Side-chain swaps in a nanobody against CHM4C

How does a binder grip a helical surface crowded with negative charge? This site on the amniote protein CHM4C is rich in glutamate and aspartate, with serines and hydrophobic side chains between them. Burying an acid costs it its water, so a binder has to balance packing against polar partners. Every structure and outcome here is a computed prediction, and none comes from a binding experiment.

Target sequence: MSKISRFFKGGGSAASKGRGGPSPQEALARLRETEEMLSKKQEYLETRIERELLLARQHGTKNKRAALQALKRKKRYEKQLSQIDGTLSTIEFQREALENSHTNTEVLKNMGYAAQAMKKVHENM

Starting nanobody: DVQLQESGGGLVQAGGSLRLSCAASGSITSFLRIGWWRQAPGKEREFVARIFNAASTYLADSVKGRFTISIDSAENTLALQMNRLKPEDTAVYYCFAYDGERYWGQGTQVTVSS

Modelled complex:
């Protein structure tokens, strides 16, 4: 089992991704914007949950139906909040993977350019 | 420049308990959110628990009824009490804080043996 020849396989096409998709920097910026939007939505939901709990306590046993309705709304907000927590987990994983992949791609490109430059020097000799 | 430092990780048998602590360089009650995330080898980092606005607690479904999150204002620390631990709880546990920026600790290993 040899991995050496795969390691030096060569860089292939550079800059072929112009109009077809976002650059790594653009993708990272989009992920950060999404994280910020979700963090604001989390704060909204967290604030609404606190309000509903307060309403449920204020109604207490004097108005059980109103208290139950507040607790039902609180539970719906909690479910939405849990979904956002799951989405943020996925975004963190994607961001880390993208950052690592970008770094590895740049290293491999530099190795490929160096190999091609040496080949050109050899051929001109 | 917020610094978060976890402690209390270790090896524990299934069914056992551990208490994690997180010390912060600033006032722990000043964060909008402070809490715990965890990451098992080869898996996504996942939410465990947090305190919102130094008051409201949220726990992931997988840990509800077993974990408790709290702030110790006198010690300026965040705690995670983990009871009835399962092998699935094995992970690096990260302290997390948010005040408009995201801050992470370096993590503490929790290993639950069967």
């Amino acid at each position: 089992m040899s991995k050496i020849s795969r390691f030096f396989k060569g860089g292939g096409s550079a800059a072929s991704k112009g109009r077809g998709g976002p650059s790594p920097q653009e993708a990272l910026a989009r992920l950060r914007e999404t994280e910020e939007m979700l963090s604001k939505k989390q704060e909204y939901l967290e604030t609404r949950i606190e309000r509903e709990l307060l309403l449920a306590r204020q109604h207490g046993t004097k108005n059980k139906r109103a208290a139950l309705q507040a607790l039902k709304r609180k539970k719906r907000y909690e479910k939405q909040l849990s979904q956002i927590d799951g989405t943020l987990s996925t975004i963190e994983f994607q961001r880390e993977a993208l950052e690592n992949s970008h770094t590895n791609t740049e290293v491999l490109k530099n190795m490929g350019y160096a190999a091609q430059a040496m080949k050109k020097v050899h051929e001109n000799m | 420049d917020v610094q978060l430092q976890e402690s209390g990780g270790g090896l524990v048998q299934a069914g056992g308990s551990l208490r994690l602590s997180c010390a912060a360089s600033g006032s722990i009650t000043s964060f909008l959110r402070i809490g715990w995330w965890r990451q098992a080898p080869g898996k996504e980092r996942e939410f465990v628990a947090r305190i919102f606005n130094a008051a409201s607690t949220y726990l992931a479904d997988s840990v509800k009824g077993r974990f408790t999150i709290s702030i110790d204002s006198a010690e300026n620390t965040l705690a995670l009490q983990m009871n009835r631990l399962k092998p699935e709880d094995t992970a690096v546990y990260y302290c997390f804080a948010y005040d408009g920026e995201r801050y992470w600790g370096q993590g503490t290993q929790v290993t639950v043996s069967s």

Numbering runs sequentially along each chain rather than following an antibody scheme. Each mutant is made from and compared with the parent, the best design so far. Swapped residues belong to the binder, and the partners they contact belong to the target.

1. Swapping arginine 33 to lysine in CDR1 and phenylalanine 52 to isoleucine in CDR2 reduces predicted binding. Arg33 hydrogen-bonds to the Ser39 backbone, packs against Gln42 and Glu46, and forms a salt bridge with Glu46, while Phe52 lies against Glu43, Glu46 and Glu50. The mutant docks differently: Lys33 pairs with Glu46 and Asp85, and Ile52 only grazes Gln42, Leu88 and Glu92. Either swap could be responsible.

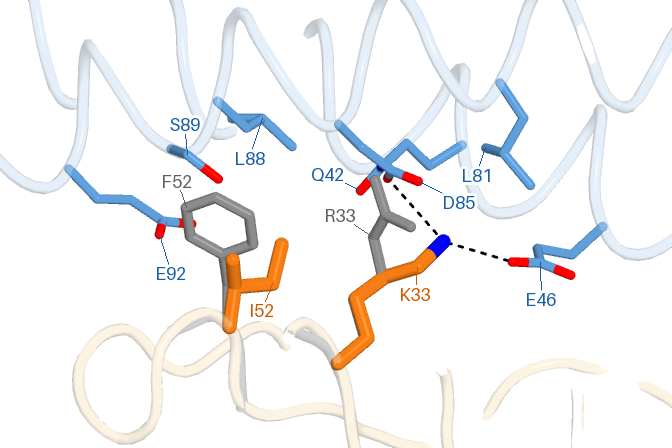
Arginine 33 to lysine and phenylalanine 52 to isoleucine near target Glu46, Asp85 and Leu88, with old side chains gray, new ones orange and target residues blue. The close-ups each come from a single predicted structure, whose polar contacts are dashed; the text goes by what most predictions agree on, which may be fewer bonds.

2. With phenylalanine 52 to tyrosine alone, the mutant is predicted to bind worse. The nanobody reorients, and Tyr52 hydrogen-bonds to the backbone of Asp85 and Ser89 while resting on Leu88 and Glu92. The added hydroxyl may fit poorly in the ring's original place.

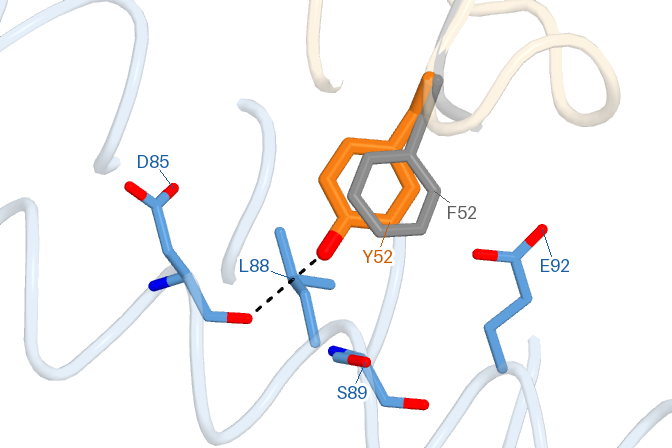
Phenylalanine 52 to tyrosine, with target Asp85, Leu88, Ser89 and Glu92.

3. Predicted binding falls with arginine 50 to tyrosine and tyrosine 58 to tryptophan, both in CDR2. Arg50 bridges to Glu46 and Asp85, and Tyr58 covers Glu46, Ile49 and Leu81. In a changed pose, Tyr50 lies against Ser82 and hydrogen-bonds to Asp85, while Trp58 meets Lys75 and Lys79. Lost charge and added bulk are both plausible causes.

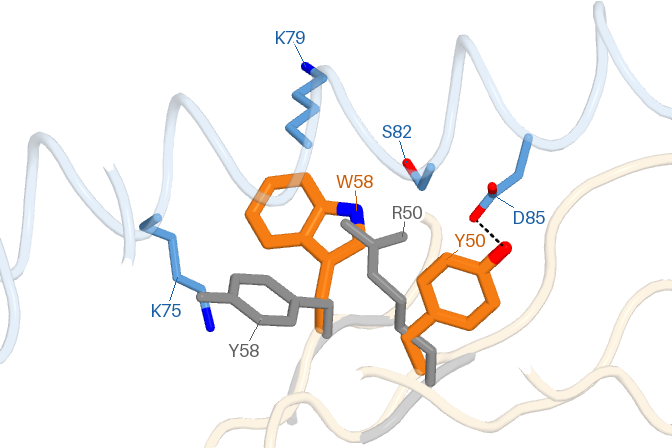
Arginine 50 to tyrosine and tyrosine 58 to tryptophan, with target Lys75, Lys79, Ser82 and Asp85.

4. The mutant carrying arginine 33 to asparagine and serine 56 to asparagine is predicted to bind far worse. In the parent, CDR2's Ser56 hydrogen-bonds to Glu50, and Arg33 pairs with Glu46. Asparagine lacks arginine's reach and charge, but no reliable complex emerges to show which swap matters.

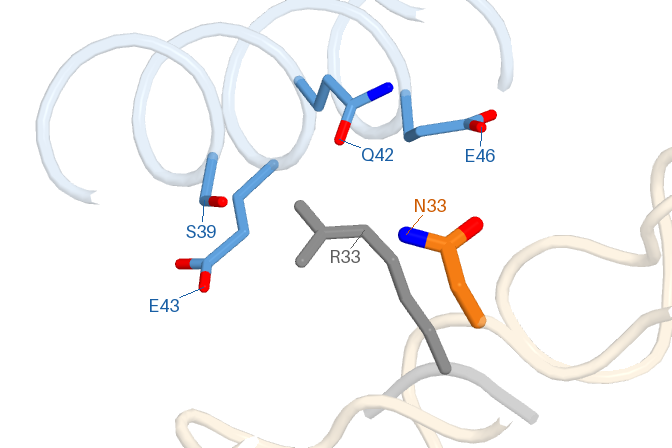
Arginine 33 to asparagine, with target Ser39, Gln42, Glu43 and Glu46.

5. Alanine 54 to serine leaves predicted binding essentially unchanged. Neither side chain makes lasting contact from this CDR2 position, so the new hydroxyl apparently has nothing to engage. The parent keeps its alanine.

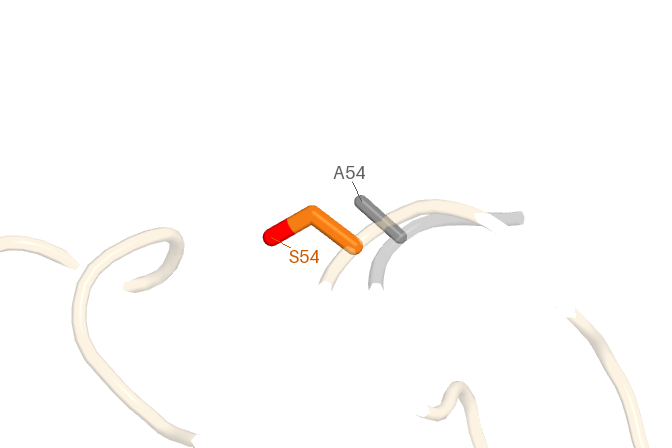
Alanine 54 to serine, with no target residue close enough to draw.

6. Arginine 33 to serine sharply reduces predicted binding, and the nanobody cannot be placed with confidence. This single swap shows that the arginine matters. A short, neutral side chain presumably cannot span the Ser39 backbone and Glu46 or offset the acid's charge.

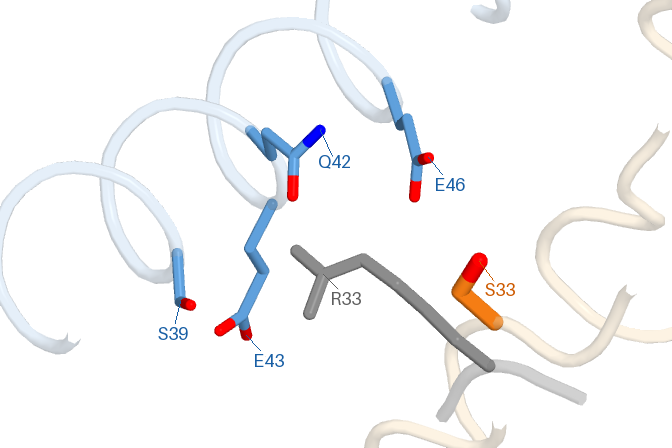
Arginine 33 to serine, with target Ser39, Gln42, Glu43 and Glu46.

7. Phenylalanine 52 to tryptophan is predicted to bind worse. The binder again docks elsewhere, with the indole leaving the glutamates to hydrogen-bond to Asp85 and lie across Leu88, Ser89 and Glu92. Aromatic character alone seems insufficient here.

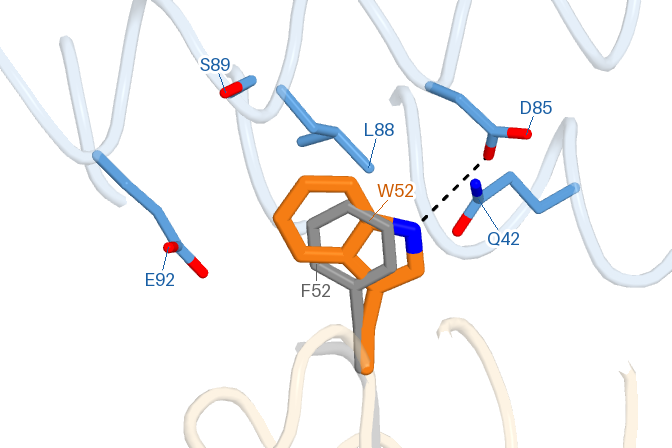
Phenylalanine 52 to tryptophan, with target Asp85, Leu88, Ser89 and Glu92.

8. For arginine 50 to histidine, predicted binding is reduced. The salt bridges to Glu46 and Asp85 give way, in a different pose, to a hydrogen bond with Ser82 and packing against Asp85. Histidine, like tyrosine, is largely neutral, suggesting that this acidic spot favors a long, positive side chain.

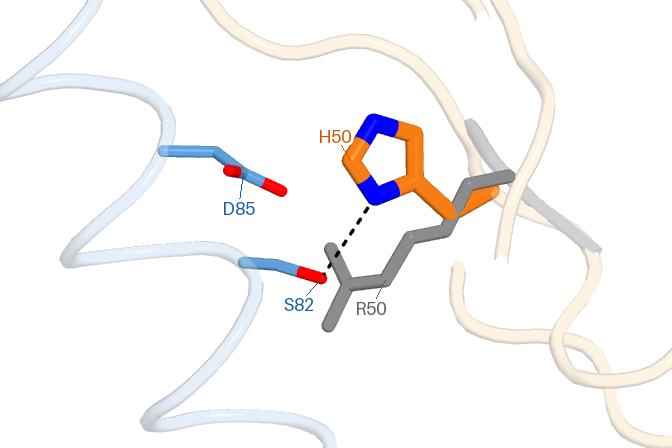
Arginine 50 to histidine, with target Ser82 and Asp85.

9. Combining arginine 33 to leucine with arginine 50 to tyrosine gives far worse predicted binding. No trustworthy arrangement is found. Removing the positive partners of Glu46 and Asp85 probably leaves those acids too costly to bury.

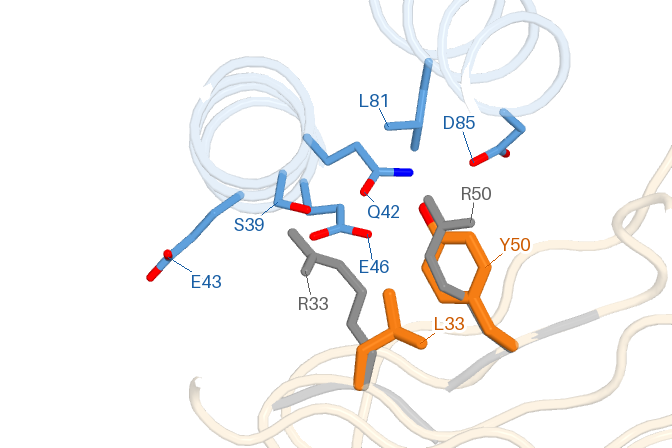
Arginine 33 to leucine and arginine 50 to tyrosine, with target Ser39, Glu46 and Asp85.

10. Asparagine 53 to glycine with serine 56 to threonine, both in CDR2, improves predicted binding. Gly53 only brushes Glu50, as Asn53 does. Thr56 gives up serine's hydrogen bond to Glu50 and lightly touches Ile49, Glu50 and Leu53. Elsewhere, binder Phe52 trades Glu43 for Ile49, framework Trp37 moves from Leu88 and Ser89 to Asp85, and framework Glu44 gains Ser89. Glycine's flexibility or threonine's methyl may help the loop settle toward hydrophobic residues, but their effects cannot be separated. This mutant becomes the parent.

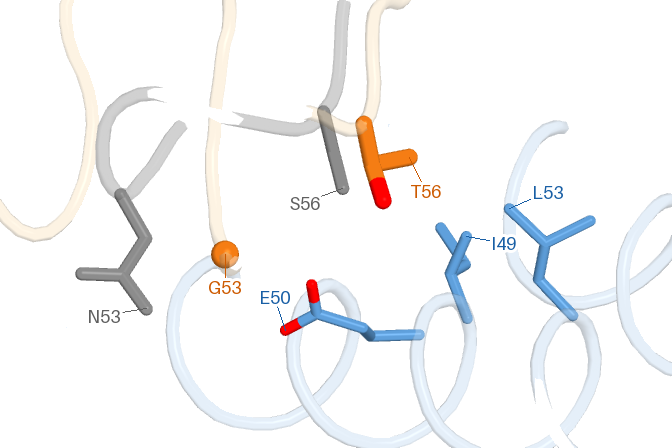
Asparagine 53 to glycine and serine 56 to threonine, with target Ile49, Glu50 and Leu53.

11. With tyrosine 58 to asparagine, the nanobody is predicted to bind better. Tyr58 by now rests on Glu78, whereas Asn58 only skims Glu78 and Leu81, and binder Arg50 loses its salt bridge to Glu46. These contacts do not explain the gain, although a small polar group may suit the acid better than a bulky ring. Asn58 joins Gly53 and Thr56 in the parent.

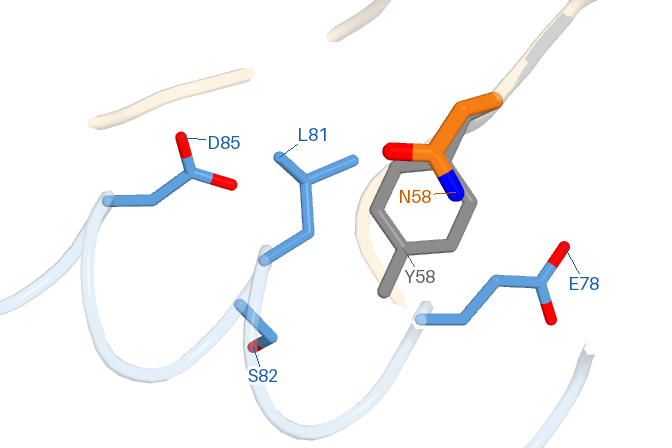
Tyrosine 58 to asparagine, with target Glu78, Leu81, Ser82 and Asp85.

12. Tyrosine 98 to histidine, in CDR3, greatly reduces predicted binding. In this parent, Tyr98 packs against Ser39 and Glu43 and hydrogen-bonds to Glu43. The shorter His98 hardly reaches Ser39. Binder Arg33 also loses its bond to the Ser39 backbone, while gaining contact with Gln42. Tyrosine's length and hydroxyl probably help secure this end of the site.

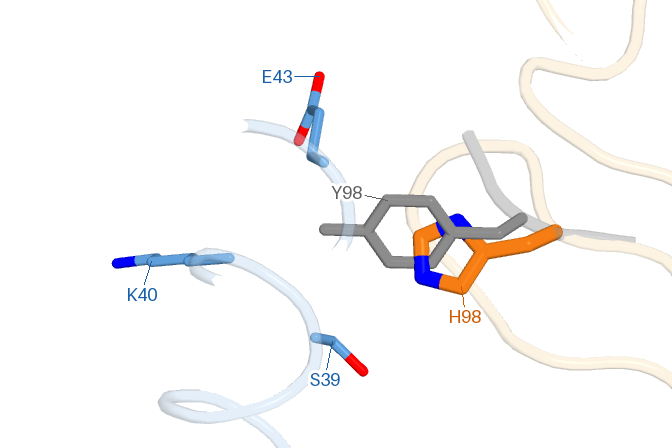
Tyrosine 98 to histidine, with target Ser39, Lys40 and Glu43.

13. The pair phenylalanine 52 to tyrosine and asparagine 58 to phenylalanine is predicted to bind worse. Tyr52 keeps Glu46 but loses Ile49, and Phe58 puts a ring back against Glu78. Binder Arg50 regains its bridge to Glu46 but leaves Leu81. The result fits the earlier single swaps at both positions, without revealing each one's share.

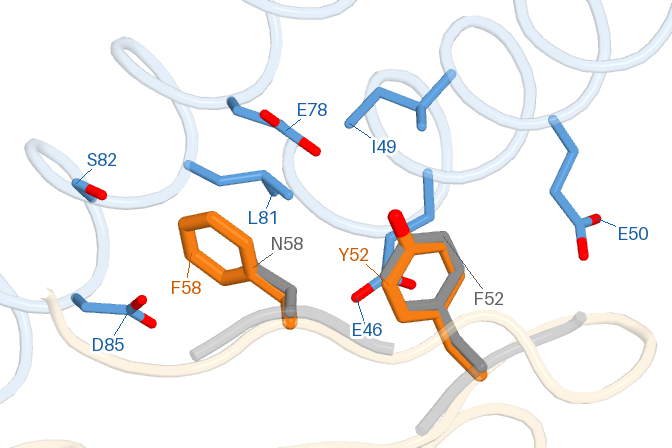
Phenylalanine 52 to tyrosine and asparagine 58 to phenylalanine, with target Glu46, Ile49 and Glu78.

14. Predicted binding drops steeply with phenylalanine 52 to lysine. Packing on Glu46 and Ile49 disappears as the nanobody adopts another pose, where Lys52 hydrogen-bonds to Ser39 and pairs with Glu92. Even on an acidic target, a positive charge seems a poor substitute for a well-fitted hydrophobic ring.

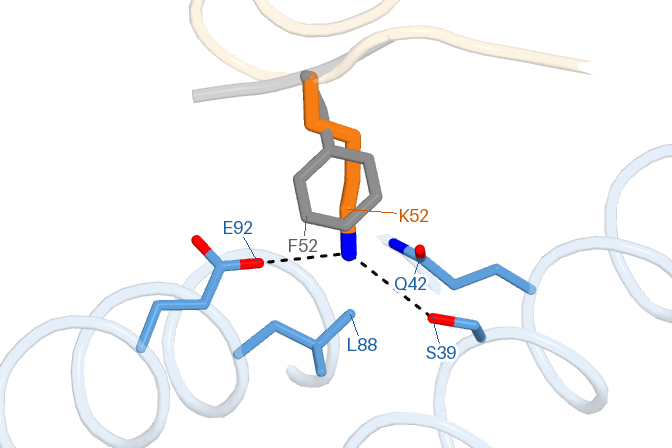
Phenylalanine 52 to lysine, with target Ser39, Gln42, Leu88 and Glu92.

15. Tyrosine 98 to arginine is predicted to bind worse. Arg98 forms salt bridges with Glu36 and Glu43 but loses tyrosine's packing on Ser39. Binder Arg33 gains a hydrogen bond to Gln42, and the Gly53 backbone gains another to Glu50. Exposed salt bridges often contribute little in water, so they may not repay the loss of the ring.

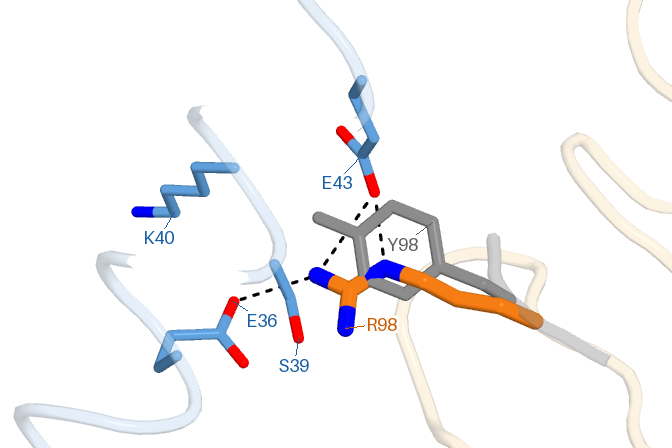
Tyrosine 98 to arginine, with target Glu36, Ser39 and Glu43.

16. When phenylalanine 52 to threonine accompanies tyrosine 98 to asparagine, predicted binding is much reduced. The model offers no dependable complex. Small polar groups replace the rings covering Glu46 and Ile49 and, further along, Ser39 and Glu43, probably leaving too little packing.

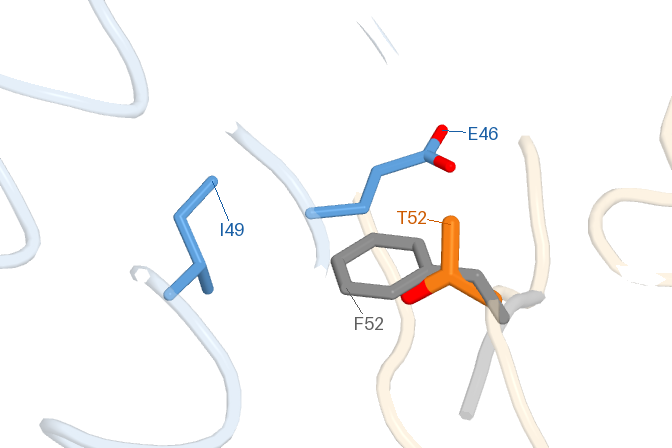
Phenylalanine 52 to threonine, with target Glu46 and Ile49.

17. Alanine 55 to arginine in CDR2, together with tyrosine 98 to serine, reduces predicted binding. Ala55 grazes Glu50, but Arg55 finds no stable partner. Ser98 scarcely meets Glu43 and lacks tyrosine's hydrogen bond. The pose slips, breaking the salt bridges from binder Arg45 to Glu96 and binder Arg102 to Glu92. Losing Tyr98 is a likely contributor, though the swaps are not separated.

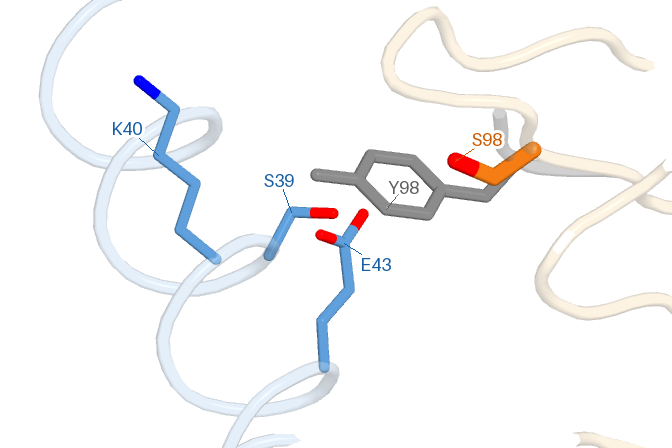
Tyrosine 98 to serine, with target Ser39, Lys40 and Glu43.

The best design is mutant 11, carrying Gly53, Thr56 and Asn58. It has a confidently modelled interface and is predicted to bind far better than the starting nanobody.

Final sequence: DVQLQESGGGLVQAGGSLRLSCAASGSITSFLRIGWWRQAPGKEREFVARIFGAATTNLADSVKGRFTISIDSAENTLALQMNRLKPEDTAVYYCFAYDGERYWGQGTQVTVSS

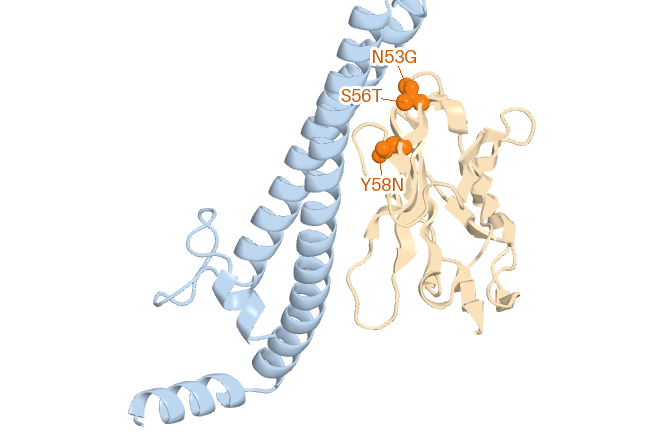
The final complex, with the target pale blue, the binder pale orange and side chains that differ from the start as orange spheres.

The predictions favor long, positive side chains at binder positions 33 and 50: Arg33 for target Glu46 and the Ser39 backbone, and Arg50 for Asp85 and Leu81. They favor phenylalanine at 52, over Glu46 and Ile49, and tyrosine at 98, against Ser39 and Glu43. Around these, CDR2 does best with compact residues: Gly53 together with Thr56, which ends up packed on Leu53, and asparagine rather than a ring at 58.

Other contacts in the final model are never varied. Binder Trp37 and Phe47 cover Asp85, Glu44 meets Ser89, Thr90 and Phe93, and Arg45 and Arg102 pair with Glu96 and Glu92, respectively.

The predictions argue against neutralizing Arg33 or Arg50, altering Phe52, shortening Tyr98, or trading either ring for a positive charge simply because the target is acidic.